# Antibody Fv mutations against a nematode pectate lyase

The target is probable pectate lyase F from Ditylenchus dipsaci, possibly a single domain of the protein. The site covers strands and loops near the N-terminus of the chain shown.

Target sequence: MSGVKDPSDKVLQHNGGGSLTIKDFQADTIGKLYRSCGNCKTQYKRSVTLNNVKLTNVKVAVVGINSNYGDTATIKGLTLVGKKVPICEKYQGTNNNSQEPKALGDGADGKNCIYSTSDVKYQ

Starting Fv: VH: QVQLVQSEAEVKKPGSSVKVSCKASGGSLRNHGVSWVRQAPGQGLEWMGGIDFVINLENYAQKFQGRVTITADKSTSTAYMELSSLRSEDTAVYYCARAVTLSLREQITYLDYWGQGTLVTVSS VL: DIQMTQSPSSLSASVGDRVTITCRASQSVGSKLNWYQQKPGKAPKLLIYAASTLQSGVPSRFSGSGSGTDFTLTISSLQPEDFATYYCQQNDIVSSTFGQGTKVEIK

Here is the predicted structure of the unmutated complex.
């Protein structure tokens, strides 16, 4: 399983469109694993899939996405070690990079944040 | 020196699929990645997607999402790109290139070694 | 996707000329900007990465500068082998976009 240990605000920031799949990955002490760009001048529908990912000591959240642009996050096996944090944070993103995106809450909703309780294991 | 050798040119019918191979020799892909870039006749370069082996990430340009699959066989140092539902506008030279990411913090990525290109012609 | 716009689309120059090609990103890309050279019938060749770092084996007459949205490739004294098409590319681990290319031709 590939891994990284580097405390940063975001491991992956998705500024363009398209899809990402992260598979068989582990990391220790991170802010967020993935964030859709919340205030890029051009915005896109994005998707991210986590498959068999283990994260230790997450500081902020696992993923953050812009639900108002149709983003999706799909969790197919996530192990969290340490303090509980939000799995999937939804935002109202903006196309003005001088503005902050607005947080809309977290959790599975079957629409933008796609997973069930069986997809997440806490250690 | 790393060399990337791609599979031979192909002629395909619309609606079919093509799978292009890219074999690395003289070095390993294990700590890098592979990007796929195409070039239609008389046109510029177009990034299709890639796979990174450090964090096991695969990514696809929005234009090709759903039609392109990039895979690799680490034991043979070979990457593959499969493009489905081919149309005449998919006629192009398809390049593989080794993708080097300087660090996960900065994430600057560049394509330092390129394959020779594979011409895929889609005609009825 | 982030749009990369090169200027000019083509130019004619003589051996020995100083050549400047620009690349503009639709949004900041920091220093995540690379330059490639492509000759007809050949694969692209990396010249410069991270905006200004010269790839090993590339002649010192090539240089790159800029950050954010505006970048420049300069050839200080054009040589016969430099007549080619040049592409900029924004590229990180997540995504990539090429400019449309700049063709440098013999005057």
């Amino acid at each position: 399983m590939s891994g990284v240990k580097d405390p940063s605000d975001k491991v992956l920031q998705h500024n363009g469109g398209g899809s990402l799949t992260i598979k068989d990955f582990q990391a220790d002490t991170i802010g967020k694993l993935y964030r859709s760009c919340g205030n890029c001048k051009t915005q896109y529908k994005r998707s991210v899939t986590l498959n068999n990912v283990k994260l230790t000591n997450v500081k902020v959240a696992v993923v953050g996405i812009n639900s108002n642009y149709g983003d999706t996050a799909t969790i197919k096996g996530l192990t969290l070690v340490g303090k509980k944090v939000p799995i999937c944070e939804k935002y109202q993103g903006t196309n003005n990079n001088s503005q902050e995106p607005k947080a809309l809450g977290d959790g599975a909703d079957g629409k933008n944040c796609i997973y069930s309780t069986s997809d997440v294991k806490y250690q | 020196q790393v060399q990337l050798v791609q599979s031979e040119a192909e002629v395909k019918k619309p609606g079919s699929s093509v799978k292009v191979s890219c074999k690395a020799s003289g070095g390993s892909l294990r700590n890098h990645g592979v990007s796929w870039v195409r070039q239609a006749p008389g046109q510029g370069l177009e990034w299709m997607g890639g796979i990174d082996f450090v964090i096991n990430l695969e990514n696809y340009a929005q234009k090709f999402q759903g039609r392109v699959t990039i895979t690799a066989d680490k034991s043979t140092s070979t990457a593959y790109m499969e493009l489905s539902s081919l149309r005449s506008e998919d006629t192009a030279v398809y390049y593989c290139a080794r993708a080097v990411t300087l660090s996960l913090r900065e994430q600057i990525t560049y394509l330092d070694y390129w394959g020779q290109g594979t011409l895929v012609t889609v005609s009825s | 996707d982030i749009q990369m716009t090169q200027s000019p689309s083509s130019l004619s120059a003589s051996v020995g000329d100083r050549v400047t090609i620009t690349c503009r990103a639709s949004q900041s890309v920091g220093s995540k900007l690379n330059w490639y050279q492509q000759k007809p019938g050949k694969a692209p060749k990396l010249l410069i990465y991270a905006a200004s770092t010269l790839q090993s084996g590339v002649p010192s007459r090539f240089s790159g500068s800029g950050s954010g949205t505006d970048f420049t490739l300069t050839i200080s004294s054009l040589q016969p082998e430099d007549f080619a098409t040049y592409y900029c590319q924004q590229n990180d681990i997540v995504s990539s976009t090429f400019g449309q290319g700049t063709k440098v031709e013999i005057k």

Numbering is sequential along each chain, with no antibody scheme applied. At the start, heavy CDR-H2 lies along the target strand around T21 and K23, while CDR-H3 and light CDR-L3 reach the stretch from target V11 to H14. Each step mutates the parent, the best design so far. Nothing here is measured in a lab: every structure and every outcome is a computed prediction.

## 1. Heavy N59A

Heavy N59, in CDR-H2, rests against target L20. Replacing it with alanine gives a predicted gain, and N59A is carried forward. A59 only grazes target S19 and L20, but heavy N56 now meets target K23, and heavy Q107 contacts target L12 and hydrogen-bonds to the target Q13 backbone. Removing a polar amide beside a leucine may let the surfaces settle together.

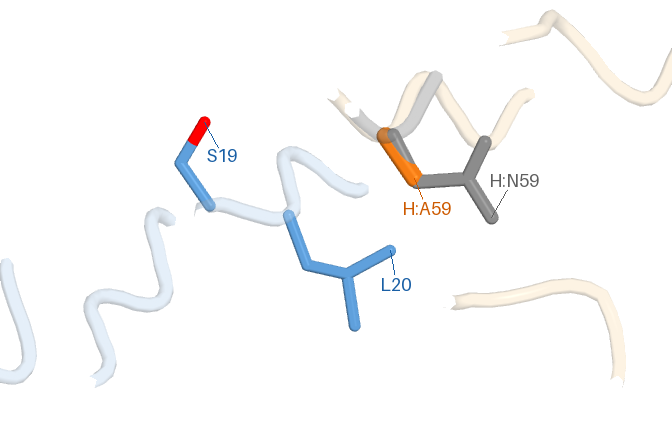
Heavy N59A beside target S19 and L20, with the old side chain gray, the new one orange and target residues blue. Here and below, any dashes link polar atoms that lie close in one sampled model; the description keeps to bonds found in a majority of the models.

## 2. Light V94D

Light V94, in CDR-L3, sits against target H14 and L20. With aspartate there, the design is far less likely to bind, by the model, and the parent stays. No reliable complex is predicted, probably because burying a charge against a leucine is costly.

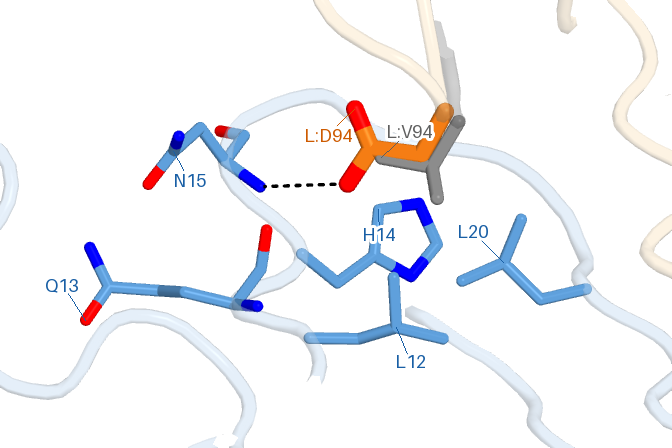
Light V94D with target L12, Q13, H14, N15 and L20.

## 3. Light V94T

The same valine, touching target H14 and L20, becomes threonine. The result is a predicted gain, so V94T joins the parent. T94 keeps both contacts. Light Q27 reaches target C40 and light D92 hydrogen-bonds to target N15, while heavy N56 loses its packing against target K23. Threonine keeps valine's branched shape, and its hydroxyl may suit a spot bordered by histidine.

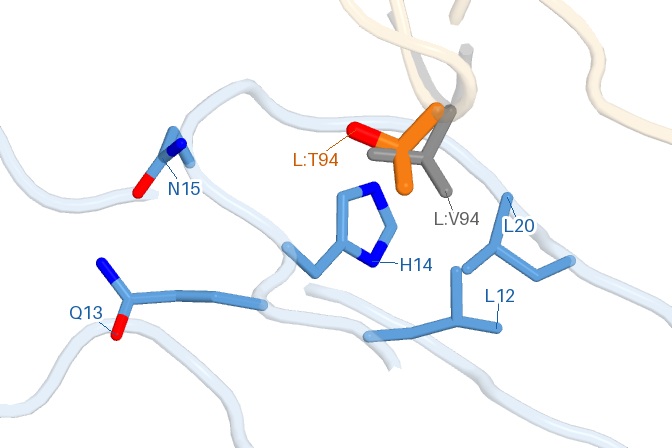
Light V94T with target L12, Q13, H14, N15 and L20.

## 4. Heavy Q107F/light D92Y

Heavy Q107, in CDR-H3, contacts target L12 and hydrogen-bonds to the target Q13 backbone. Light D92, in CDR-L3, hydrogen-bonds to target N15. Making both aromatic brings a large predicted loss, and neither is kept. The model cannot place the Fv with confidence. Lost hydrogen bonds or added bulk could be responsible, at either position.

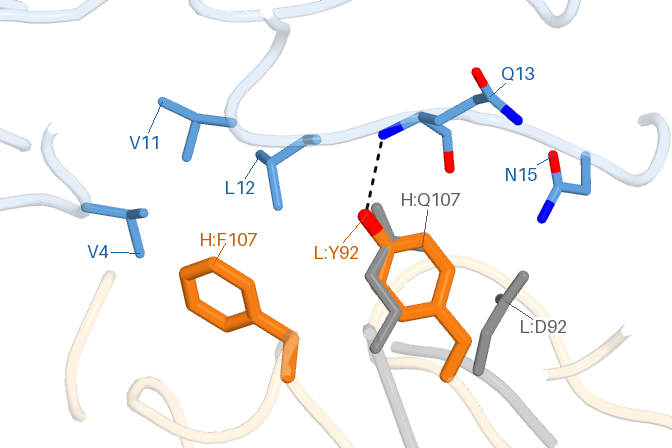
Heavy Q107F/light D92Y with target V4, V11, L12, Q13 and N15.

## 5. Heavy A59Y

Heavy A59, which just brushes target S19 and L20, becomes tyrosine. By the model, this variant is less likely to bind, so alanine stays. Y59 does lie against target L20, as asparagine did. Since both rank below alanine, the position seems to favor a small side chain over direct contact.

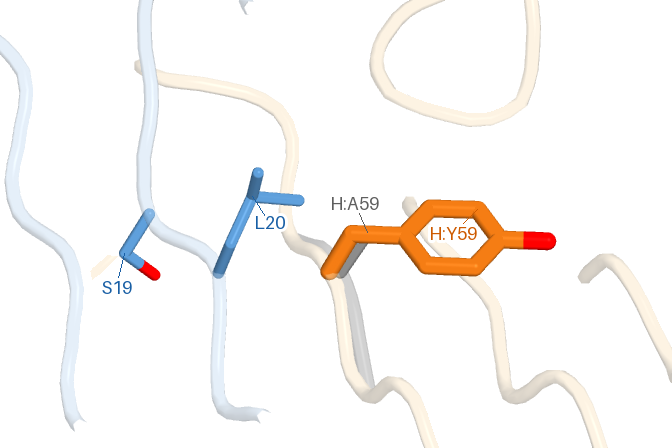
Heavy A59Y beside target S19 and L20.

## 6. Heavy N56R

Heavy N56, in CDR-H2, pairs its backbone with that of target K23, and its side chain hydrogen-bonds to the backbone of target K23 and D24. Arginine here gives a predicted loss and is dropped. R56 keeps the backbone pairing, touches target S2 and forms a salt bridge with target D24. These apparently do not make up for the amide's hydrogen bonds.

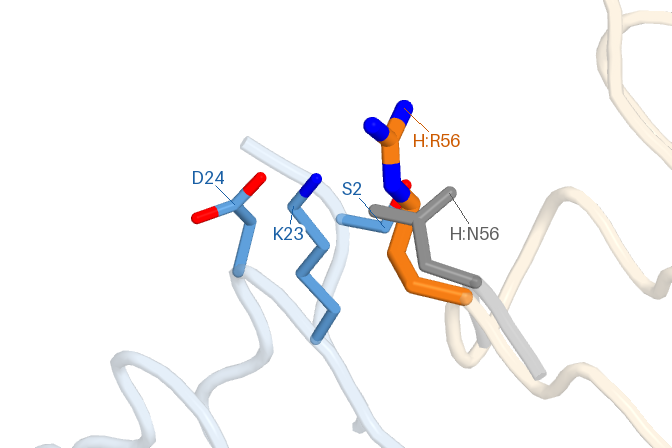
Heavy N56R with target S2, K23 and D24.

## 7. Heavy N56D

The same asparagine, bonded to the backbone of target K23 and D24, becomes aspartate. The predicted loss is large, and the parent is unchanged. D56 still pairs with and touches target K23, but the side-chain hydrogen bonds are gone. Aspartate has asparagine's shape without its donor group, and its charge may also repel target D24.

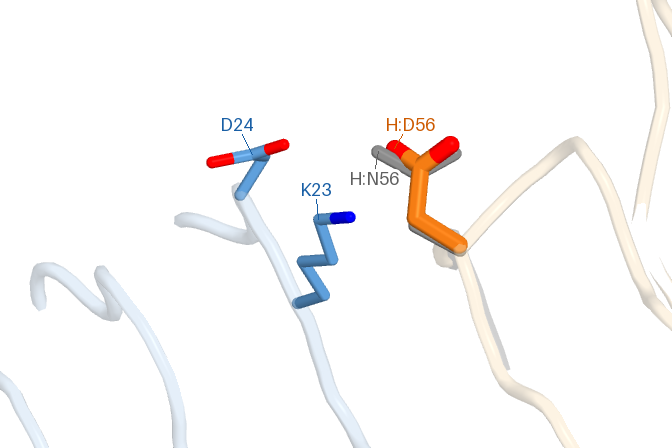
Heavy N56D with target K23 and D24.

## 8. Heavy I55L/light T94S

Heavy I55, in CDR-H2, covers target L12 and F25, while light T94 touches target H14 and L20. The double mutant is less likely to bind, by the model, and is set aside. L55 keeps only target F25, and S94 only target H14. Other contacts shift, including a new salt bridge from heavy E58 to target K23. Each mutation gives up a leucine contact, so either could explain the result.

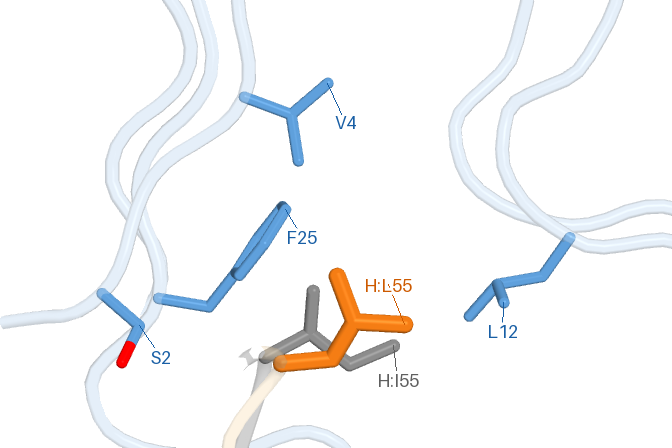
Heavy I55L with target S2, V4, L12 and F25.

## 9. Heavy I55G/E58G

Heavy I55 lies against target L12 and F25, and heavy E58 pairs its backbone with target T21. Changing both to glycine produces a predicted loss, so the parent stays. G58 keeps the pairing, but G55 only skims target K23, and heavy L57 leaves target L20. Lost hydrophobic contact and a more flexible loop are both plausible causes.

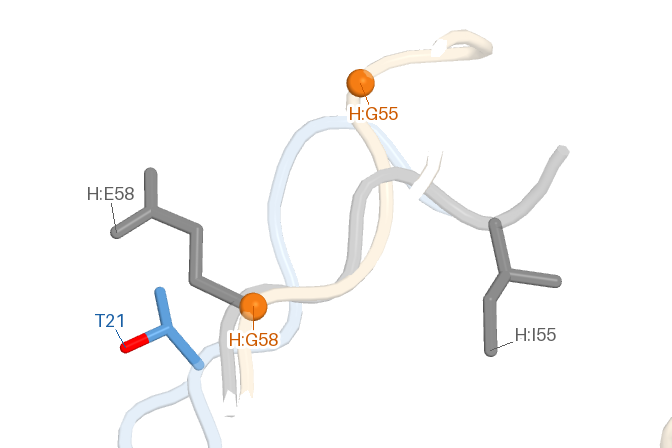
Heavy I55G/E58G near target T21, with the old binder laid onto the new pose.

## 10. Light D92L

Light D92 hydrogen-bonds to target N15. With leucine in its place, the model finds binding less likely, and aspartate is retained. L92 leans on target N15 but cannot hydrogen-bond through its side chain. Among other shifts, heavy Q107 moves its backbone partner from target Q13 to V11. A polar partner seems to suit target N15 better.

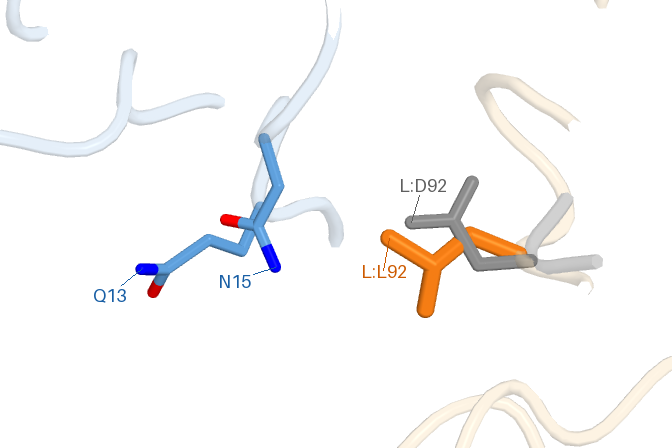
Light D92L with target Q13 and N15.

## 11. Heavy L104V/light I93A

Heavy L104, in CDR-H3, grazes target V11, and light I93, in CDR-L3, grazes target L12. Shortening both is a predicted loss, and the pair is discarded. V104 still grazes target V11, while A93 has no lasting target contact. Such small contact changes do little to explain the result.

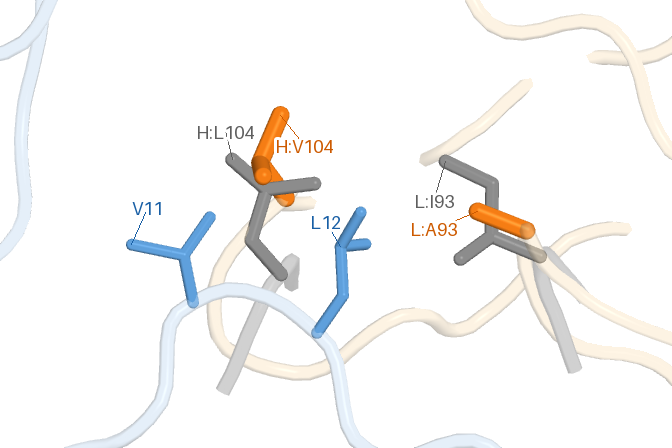
Heavy L104V/light I93A with target V11 and L12.

## 12. Light K32R

Light K32, in CDR-L1, makes only marginal contact with target N15. The arginine variant is more likely to bind, by the model, and becomes the parent. R32 is just as marginal, and light Q27 loses a hydrogen bond to the target T42 backbone. The contacts do not account for the gain.

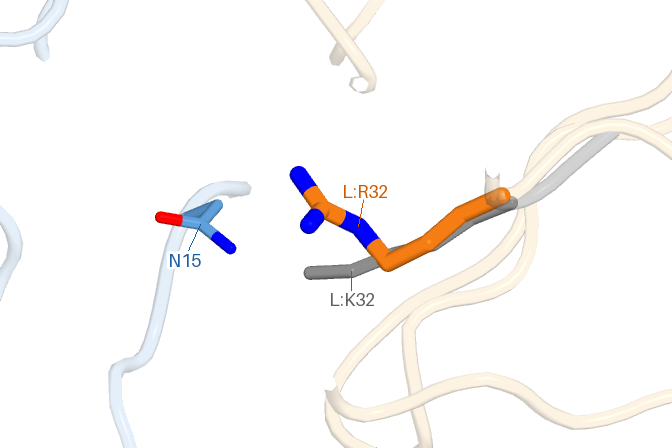
Light K32R near target N15.

## 13. Heavy Q107Y/light S95V

Heavy Q107 touches target L12 and Q13 and hydrogen-bonds to the latter's backbone. Light S95, in CDR-L3, skims target G16 and G17. Together the mutations cause a large predicted loss, and neither is kept. No dependable binding geometry emerges. As in step 4, an aromatic at heavy 107 may fit poorly, but a second mutation again prevents a firm assignment.

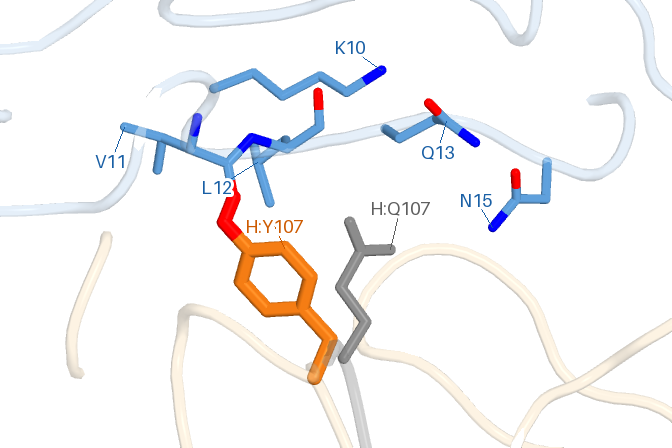
Heavy Q107Y with target K10, V11, L12, Q13 and N15.

## 14. Light G30S

Light G30, in CDR-L1, has no consistent contact with the target. Serine leaves the prediction about the same, so the parent stays. S30 also remains clear of the target. A salt bridge appears between heavy R105 and target D6, with no evident benefit.

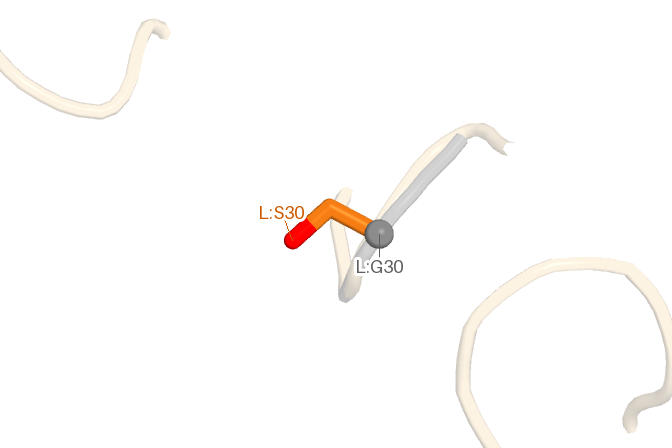
Light G30S, with no target residue close enough to draw.

## 15. Heavy D52F/light G30S

Neither heavy D52, in CDR-H2, nor light G30 contacts the target consistently. Mutating them together yields a predicted gain, and both are carried forward. F52 and S30 also lack steady contacts, and the heavy R105 salt bridge to target D6 reappears. G30S alone gave that bridge without a gain, which points to D52F, by itself or with G30S. The contacts offer no reason, though phenylalanine might support the CDR-H2 conformation.

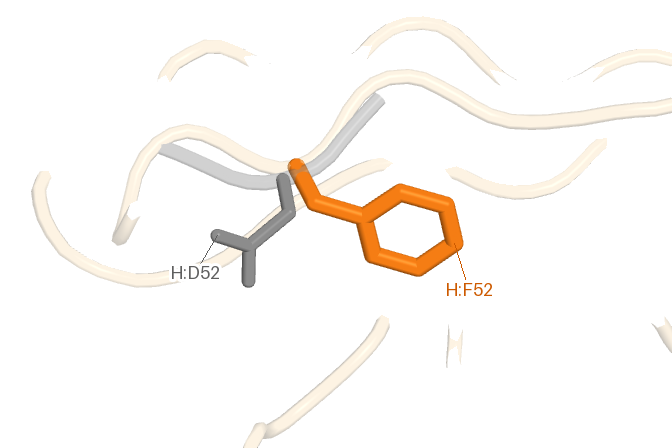
Heavy D52F, with no target residue close enough to draw.

## 16. Light S95T

Light S95 lightly touches target G16 and G17. Threonine makes no real predicted difference and is not adopted. T95 sits against target G16, and heavy Q107 gains contact with target Q13. Meanwhile, heavy R105 loses target D6 and light Q27 loses target C40, so the changes may cancel out.

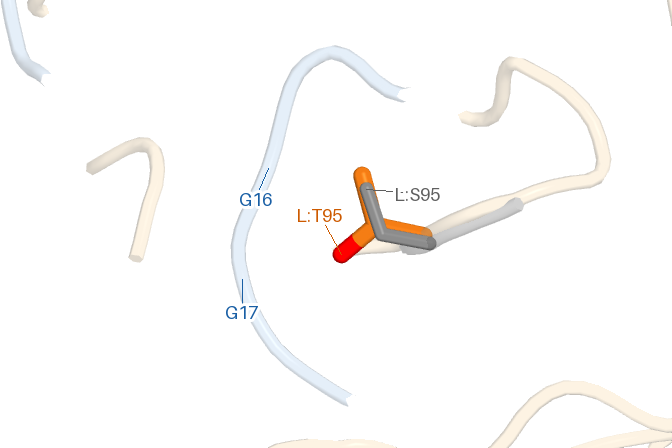
Light S95T beside target G16 and G17.

## 17. Light T94I

Light T94, resting on target H14 and L20, becomes isoleucine. A predicted loss follows, and threonine stays. I94 keeps both contacts and adds target L12, while the heavy R105 salt bridge to target D6 disappears. Valine also ranked below threonine, suggesting that this spot favors a compact side chain with some polarity.

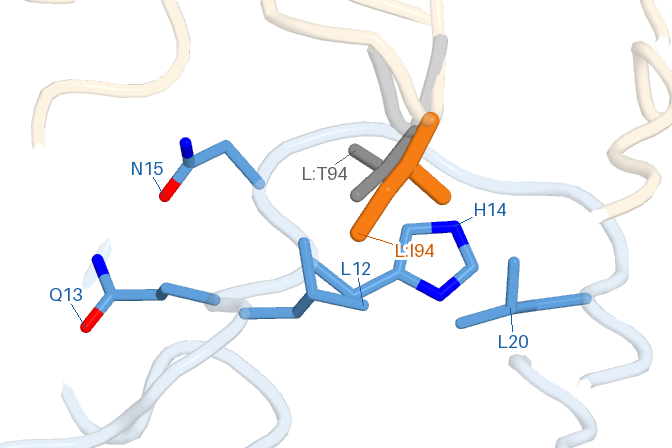
Light T94I with target L12, Q13, H14, N15 and L20.

## The best design

The best design comes from step 15 and carries heavy D52F/N59A and light G30S/K32R/V94T. It shows a large predicted gain over the start, with a confidently modelled interface.

Final Fv: VH: QVQLVQSEAEVKKPGSSVKVSCKASGGSLRNHGVSWVRQAPGQGLEWMGGIFFVINLEAYAQKFQGRVTITADKSTSTAYMELSSLRSEDTAVYYCARAVTLSLREQITYLDYWGQGTLVTVSS VL: DIQMTQSPSSLSASVGDRVTITCRASQSVSSRLNWYQQKPGKAPKLLIYAASTLQSGVPSRFSGSGSGTDFTLTISSLQPEDFATYYCQQNDITSSTFGQGTKVEIK

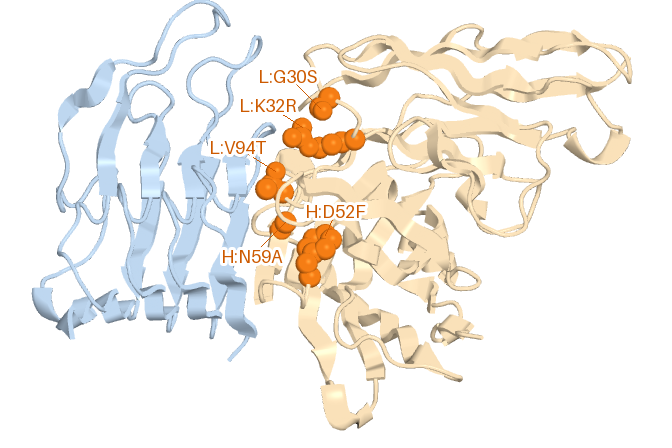
The final complex, with the target pale blue, the binder pale orange and side chains that differ from the start as orange spheres.

## What the target favors

The predictions favor a binder that pairs backbones with target S19, T21 and K23, here through heavy Y60, E58 and N56. Heavy 56 does best as asparagine, whose amide also bonds to the target backbone. Hydrophobic heavy I55 and L57 cover target L12, L20 and F25, and heavy 59 does best small.

Against target H14 and L20, the model prefers compact, uncharged threonine at light 94. It also favors a hydrogen-bonding partner for target N15 at light 92. Heavy Q107 appears worth keeping for the target Q13 backbone, though it is only ever mutated in pairs. Light R32 and heavy F52, the latter tested with light S30, are favored for reasons the contacts leave open.

The predictions argue against charge at heavy 56, aspartate or isoleucine at light 94, leucine at light 92, bulk at heavy 59 and, less certainly, aromatics at heavy 107. An added contact or salt bridge does not by itself improve predicted binding.